Side-chain substitutions in a minibinder against a clostridial DUF370 protein

The site on this DUF370 domain-containing protein from Clostridia poses a problem of mixed chemistry. Nonpolar side chains on its strands, helices and loops lie among acidic groups, lysines and exposed backbone, so a binder must cover greasy surface while compensating the polar groups it separates from water. The binder considered here is a 90-residue minibinder of four helices.

Target sequence: MFLHIGGDRVVPVKNIIAILDMETTTISKDTKDFLAIAEEEGFIQTVSSDIPKSFIITETDKKSIIYLSPISSVTLQKRVGYLEDFSKEIKEIKDAKEAKESKG

Starting binder sequence: SEEEKEELKEEIKRKVDENLKRLVKERKISEEDAQVLREAQYEAVDRVDNEKYLRFYRFLVKQAVKQRGGRILRFMLRHMMRALEEEERQ

Predicted complex (target, then binder):
């Protein structure tokens, strides 16, 4: 299942970590600091020349990408429903913790 | 400053705990799993010595509360560990 995020870009829904509001969060100092660091780390990709309304944190096995999207976070969240599949994330964290304990 | 870094660490830890308590209340994780996650996140936060990264992680954990985000917590943990490894290599 894929989500259109603007500029003809699609992302697999399974890779989406969070969809965040840019219009109100870019006013805050914390959001500006976050995005500045994300840019320094090379995570940022713009998807169009339009003014961004949201940013989407994604992660694959090997890399993280934060897309700046001209589509509002409310609209994008409606399209994916809620990111309700937390059980896989919890399992991955537990497996990493157990591997650390057994190797420790 | 060292005071600002300690305040950031404490804020991050409180937000991690708030998020984990909500996930337990919503029956998305067990109490035992929440304890495992809390210990891992606390340990990683305590090792961060860069104020900019602490502000970066504070933003993430605030969003984790809003987004019900085990995925955000995992992303944050992996980033903290990678950044710590890079600093140690110097």

All structures and outcomes are computed, and none has been confirmed by experiment. Each trial makes substitutions in the template, meaning the best binder design up to that point, and is judged against it.

In trial 1, R68Y increases the predicted affinity relative to the starting design. The arginine, in the binder loop before helix 4, only grazes target Y82. The tyrosine lies against target A18, I19 and L20 and forms hydrogen bonds to the target's I19 backbone and Q77. Its ring probably suits the nonpolar strand surface while its hydroxyl satisfies polar groups nearby. The variant becomes the template.

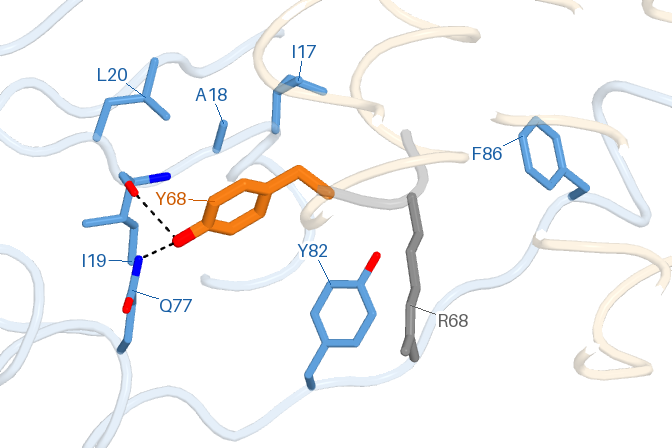
R68Y near target A18, I19, L20, Q77 and Y82, with the old side chain in gray, the new one in orange and target residues in blue. These views use one predicted model apiece and draw its polar contacts as dashes; only those that persist from model to model count as bonds in the text.

Taken together, the substitutions of trial 2, K52R/Y53L/F59H/Q63E, appear to disfavor binding strongly in the prediction. All lie in binder helix 3. In the template, K52 pairs with target E40, Y53 hydrogen-bonds to target E41, F59 sits among target D30, T31, F34 and F55, and Q63 rests on target L20. The variant cannot be placed reliably on the target, so its contacts are unknown, and this trial cannot assign the loss to one substitution.

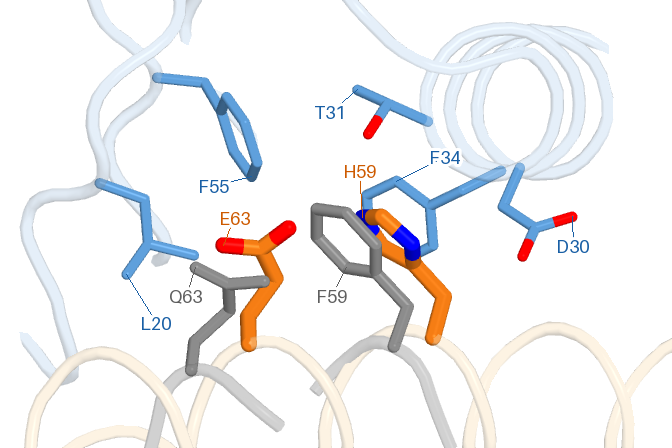
F59H and Q63E with target L20, D30, T31, F34 and F55.

In trial 3, the predicted consequence of F59H alone is greatly weakened binding. The binder's phenylalanine meets a patch that includes the aromatic target residues F34 and F55, and with histidine no dependable complex emerges. The smaller, more polar ring is presumably costly to bury there. This substitution would suffice to explain trial 2, although it does not clear the others.

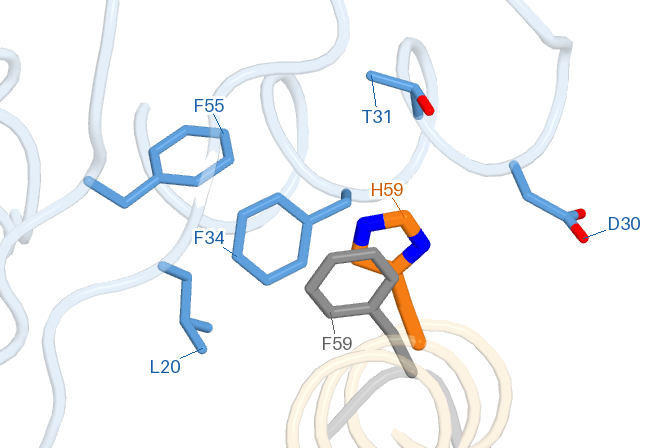
F59H beside target D30, T31, F34 and F55.

In trial 4, the K52R variant is predicted to be a much worse binder than the template. Like the lysine, the arginine leans on target I37 and forms a salt bridge with target E40. Elsewhere, binder D33 loses its salt bridge to target K94, while binder V36 and A40 gain contact with target I90 and I93, respectively. These modest changes do not explain so large a loss.

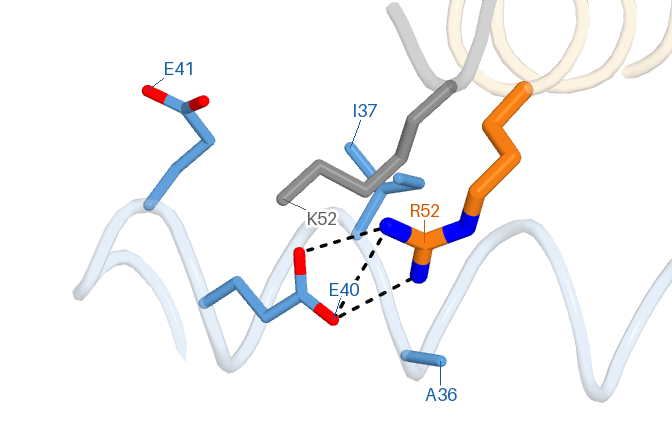
K52R with target A36, I37, E40 and E41.

Following K52R/Q63N/G70F/R74K in trial 5, computed affinity falls sharply. Binder positions 52 and 63 keep their partners. In helix 4, F70 reaches target F86, E89 and I90, where glycine only brushed F86, and K74 forms a salt bridge with target E92 in place of the arginine's bridge to E89. The added nonpolar contact does not rescue a set containing K52R, which is already unfavorable alone.

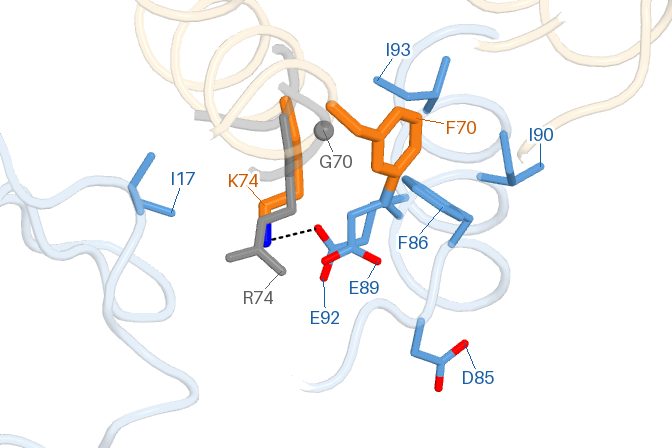
G70F and R74K near target F86, E89, I90 and E92.

Taken on its own in trial 6, Q63W appears strongly unfavorable to modelled binding. The glutamine in binder helix 3 touches target L20, whereas the tryptophan finds no lasting partner. The indole may be too bulky for this space, in which case its greater hydrophobicity is of no use against the leucine.

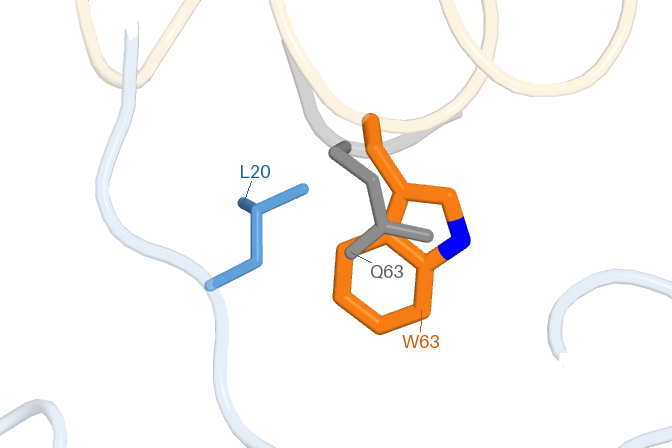
Q63W beside target L20.

The expected consequence of K52Y, in trial 7, is much weaker binding. The tyrosine retains contact with target I37 but replaces the salt bridge to target E40 with a hydrogen bond, and binder F56 loses touch with target A38. Loss of charge may contribute, but it cannot be the whole account of this position, since arginine keeps the charge and also fares badly in this template.

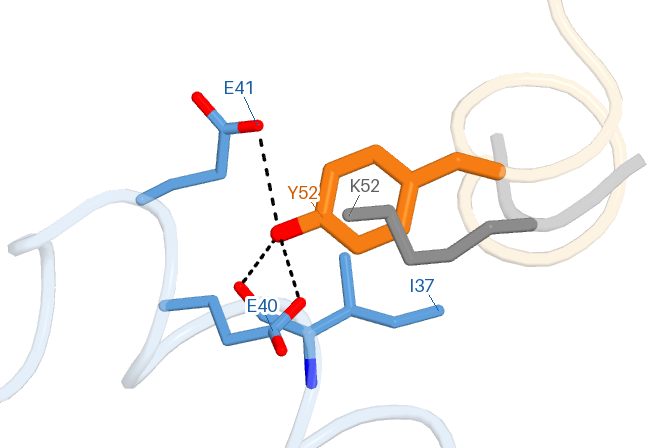
K52Y with target I37, E40 and E41.

In trial 8, the R22E/R55K/F59H/G70V variant is modelled as a far poorer binder than the template. Beforehand, binder R22 in helix 1 has no regular partner, R55 in helix 3 pairs with target D33, and G70 lies at the fringe of target F86. The variant has no trustworthy bound arrangement. Removal of the binder's F59 ring from its aromatic patch could account for this, as in trial 3, leaving the other effects unresolved.

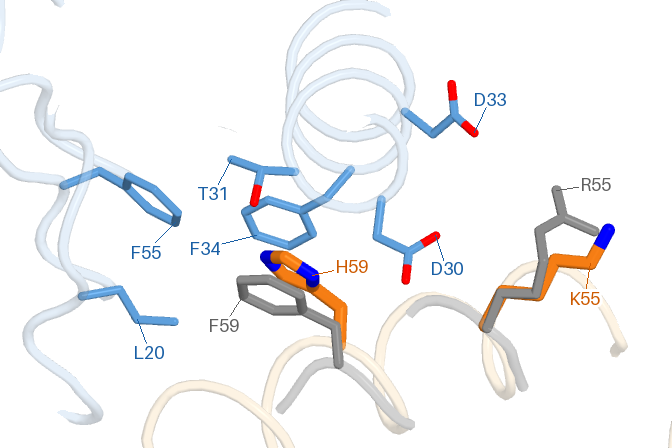
F59H and R55K near target D30, D33, F34 and F55.

With R71P in trial 9, predicted affinity decreases steeply. Binder R71, near the start of helix 4, hydrogen-bonds to the backbone of target I16 and lies along target I17. The proline variant cannot be positioned with confidence. Proline has no hydrogen-bond donor and constrains its own backbone, so either the missing interaction or a distorted helix could be responsible.

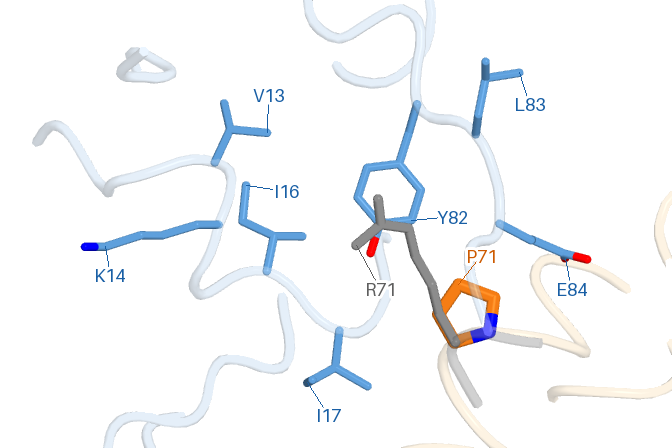
R71P with target I16, I17, L83 and E84.

As a group, K28R/K52S/R55Q/R82N in trial 10 appears to disfavor predicted binding heavily. Binder loop residue 28, previously unengaged, now touches target Y82 and pairs with target E84. However, the neutral replacements give up the salt bridges from K52 to target E40, from R55 to target D33 and from R82, in helix 4, to target E59. Poorer charge complementarity is a plausible cause, though no substitution is isolated.

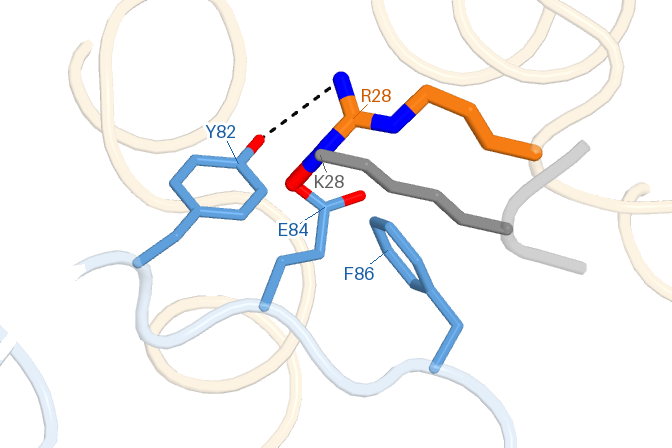
K28R near target Y82, E84 and F86.

In trial 11, the computed consequence of R71L is a large weakening of binding. Leucine keeps the contact with target I17 and adds target L83, but its side chain cannot hydrogen-bond to the target I16 backbone. New contacts elsewhere, including a salt bridge from binder K28 to target E84, do not compensate. Together with the proline result, this suggests that the arginine's polar tip matters and that nonpolar contact cannot replace it.

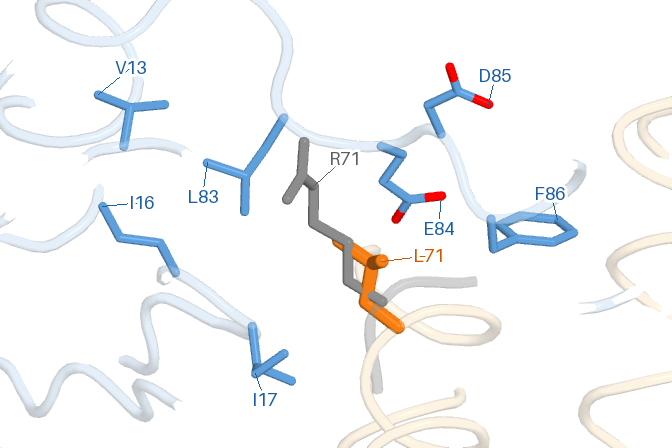
R71L beside target I16, I17 and L83.

The F75L variant of trial 12 is expected to bind the target much less well than the template. From binder helix 4, the phenylalanine spans target I17, I57, E59 and S64, all in strands, while leucine reaches only I17. Both side chains are hydrophobic, so the difference probably lies in the reach and flat face of the ring.

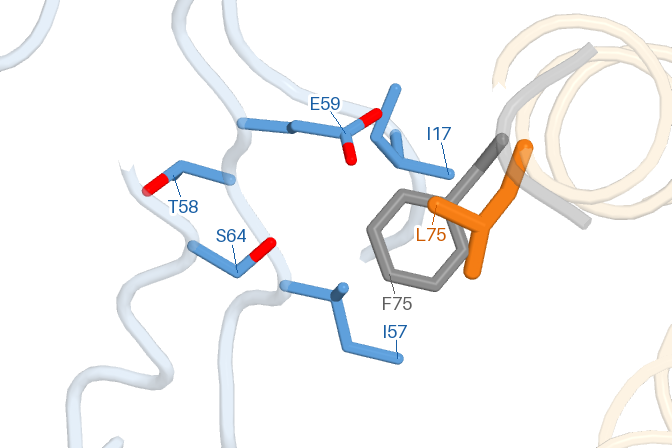
F75L with target I17, I57, E59 and S64.

After L23I/A40W/F59V/Y68V in trial 13, modelled affinity drops far below that of the template. I23 in binder helix 1 preserves the contact with target F86, and W40 in helix 2 settles against target I93, which alanine scarcely reached. In contrast, V59 retains only target D30, V68 loses all the tyrosine's contacts, and the binder shifts on the target. Shortening these aromatic side chains is the likeliest cause, although the substitutions are not separated.

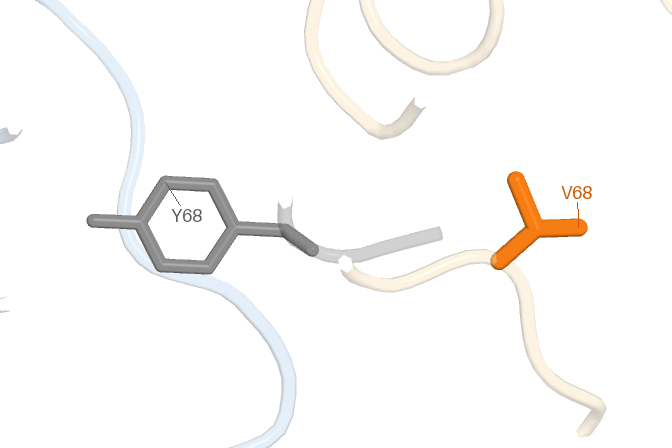
Y68V with the old binder laid onto the new pose and no target residue close enough to be drawn.

Taken on its own in trial 14, V65E appears neutral for predicted binding. Neither valine nor glutamate at this helix 3 position makes persistent contact with the target, which probably explains why a new charge is tolerated. The substitution is not carried forward, and the template still differs from the start only by R68Y.

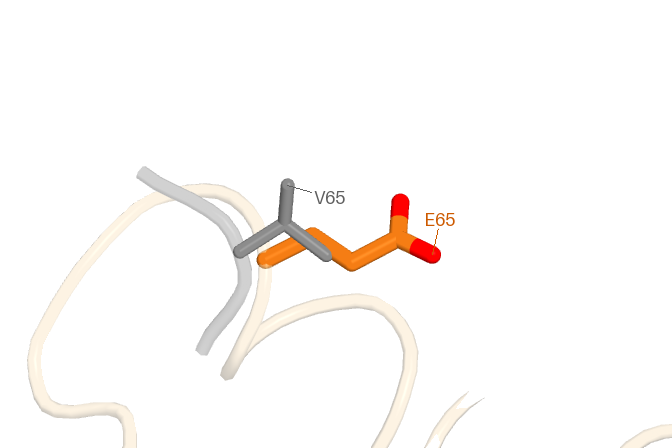
V65E, with no target residue near enough to be shown.

In trial 15, the predicted consequence of L23R/E39Y/L60V/R82I is severely weakened binding. In the template, binder L23 and L60 meet target F86 and F34, respectively, while binder E39 pairs with target K97 and binder R82 with target E59. The set puts a charge at one nonpolar contact, shortens another and removes the charges behind those salt bridges. Any of these could matter, and no reliable complex is available to distinguish them.

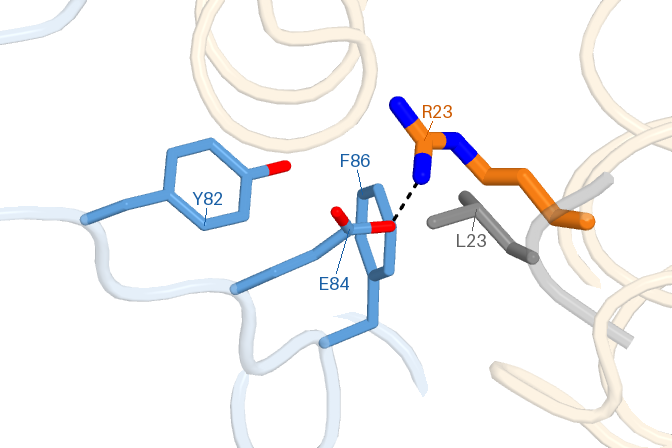
L23R near target Y82, E84 and F86.

In trial 16, the D33N/K52R/R74L/H79F variant is predicted to be a far better binder than the template. In binder helix 4, position 74 exchanges a salt bridge with target E89 for leucine contacts with target F86, I90 and E92, and F79 offers target F43 a less polar ring than histidine did. In helix 2, residue 33 leaves target I90 and K94 to touch target I93 and hydrogen-bond to target K97. R52 keeps the lysine's partners. New hydrogen bonds also join the binder G69 backbone to target D85 and binder R71 to the target I17 backbone.

Better matching of nonpolar surfaces along helix 4 is a reasonable inference, but no single substitution can be credited. K52R, strongly unfavorable alone, is either outweighed or behaves differently in this company. The whole set is carried into the new template.

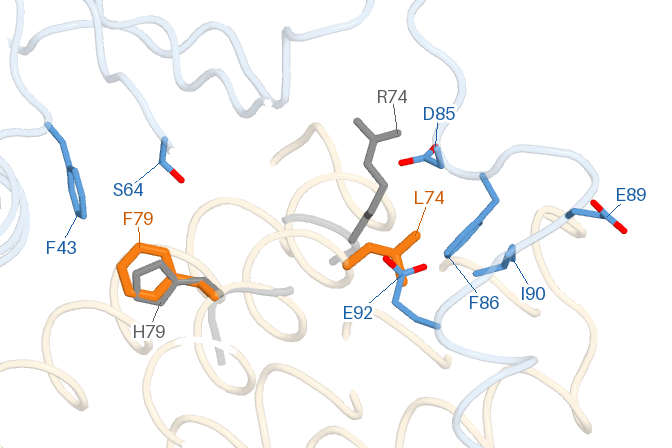
R74L and H79F with target F43, F86, E89, I90 and E92.

Following N33D/Y68R/L74R/F79H in trial 17, computed affinity decreases greatly from that of the new template. These reversions leave only K52R on the starting sequence. Binder R68 gives up the target strand and merely skims target E84, and R74 keeps target F86 but trades I90 and E92 for E89. Binder D33 returns to target I90, while H79 stays against target F43. The result agrees with trials 1 and 16 without apportioning the loss.

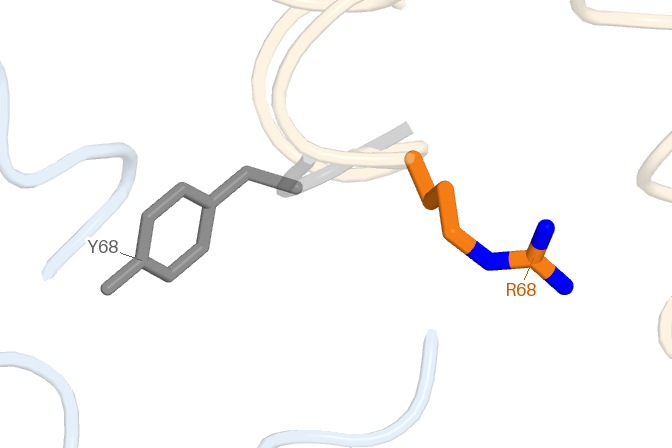
Y68R with the old binder superposed on the new pose and no target residue within drawing range.

Taken together in trial 18, L37H/F56N/L74I/F75T appears highly unfavorable to modelled binding. In the template, L37 in helix 2 and L74 both contact target F86, F56 in helix 3 covers target F34, I37 and A38, and F75 lies across the target strands. No credible bound position is found for the variant. Polar replacements at hydrophobic contacts are the probable cause, in keeping with the sensitivity of F75 in trial 12, and the conservative L74I cannot be judged separately.

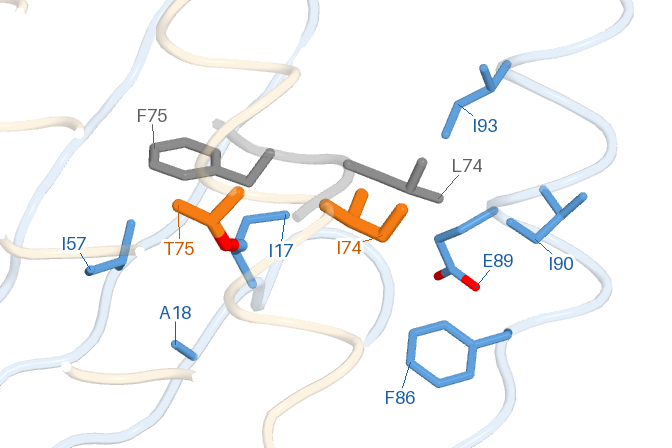
F75T and L74I near target I17, I57, F86 and I90.

In trial 19, the expected consequence of K28R is weakened binding. The lysine in this binder loop lies against target D85 and forms a salt bridge with it. Arginine keeps the bridge but moves its packing to target Y82, to which it also hydrogen-bonds. The contacts give no clear reason for the loss, and the template retains lysine.

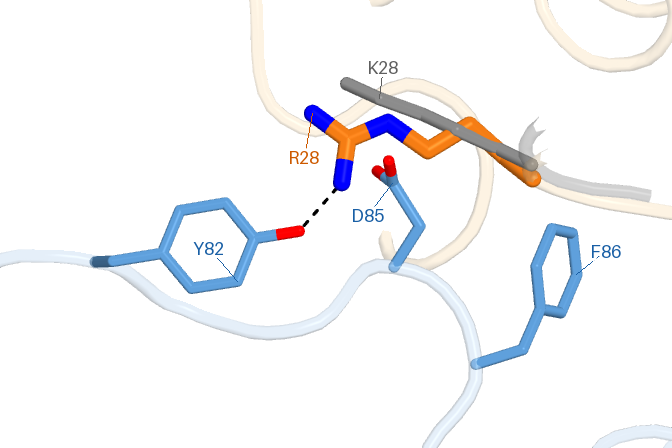
K28R with target Y82, D85 and F86.

The best design overall is that of trial 16, which carries D33N/K52R/R68Y/R74L/H79F relative to the start. It is predicted to bind far better than the starting design, and its interface is modelled with confidence.

Final binder sequence: SEEEKEELKEEIKRKVDENLKRLVKERKISEENAQVLREAQYEAVDRVDNERYLRFYRFLVKQAVKQYGGRILLFMLRFMMRALEEEERQ

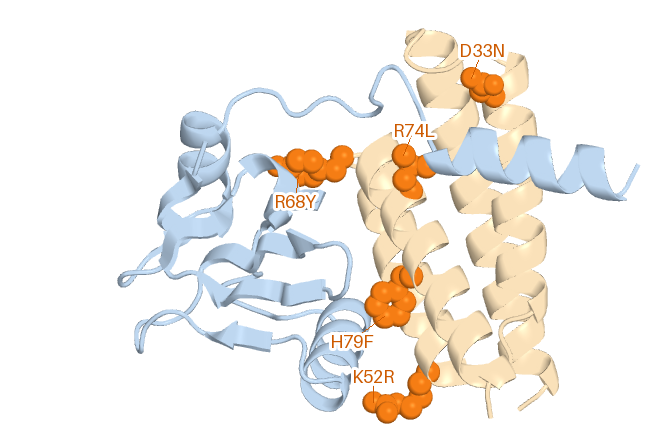
The whole final complex, with the target in pale blue, the binder in pale orange and side chains that differ from the start as orange spheres.

The predictions favor a binder that covers this target's nonpolar patches with aromatic rings and offers hydrogen bonds to its exposed backbone. Single substitutions support phenylalanine at binder position 59 against target F34 and F55, tyrosine at 68 along target A18 to L20, arginine at 71 by the target I16 backbone, and phenylalanine at 75 over target I17 and I57. Binder N33, L74 and F79 are favored as a group, and the case for hydrophobic residues at binder positions 23, 37, 56 and 60 likewise rests on contacts and combined substitutions.

Around this core, the favored design sets basic side chains against target D30, D33, E40, E59 and D85. The predictions disfavor shrinking the aromatic anchors, making binder F59 polar, replacing binder R71 with leucine or proline, and putting tryptophan at binder position 63. They also caution against treating lysine and arginine as interchangeable, since that exchange alone at binder position 28 or 52 lowers predicted affinity even though the salt bridge survives.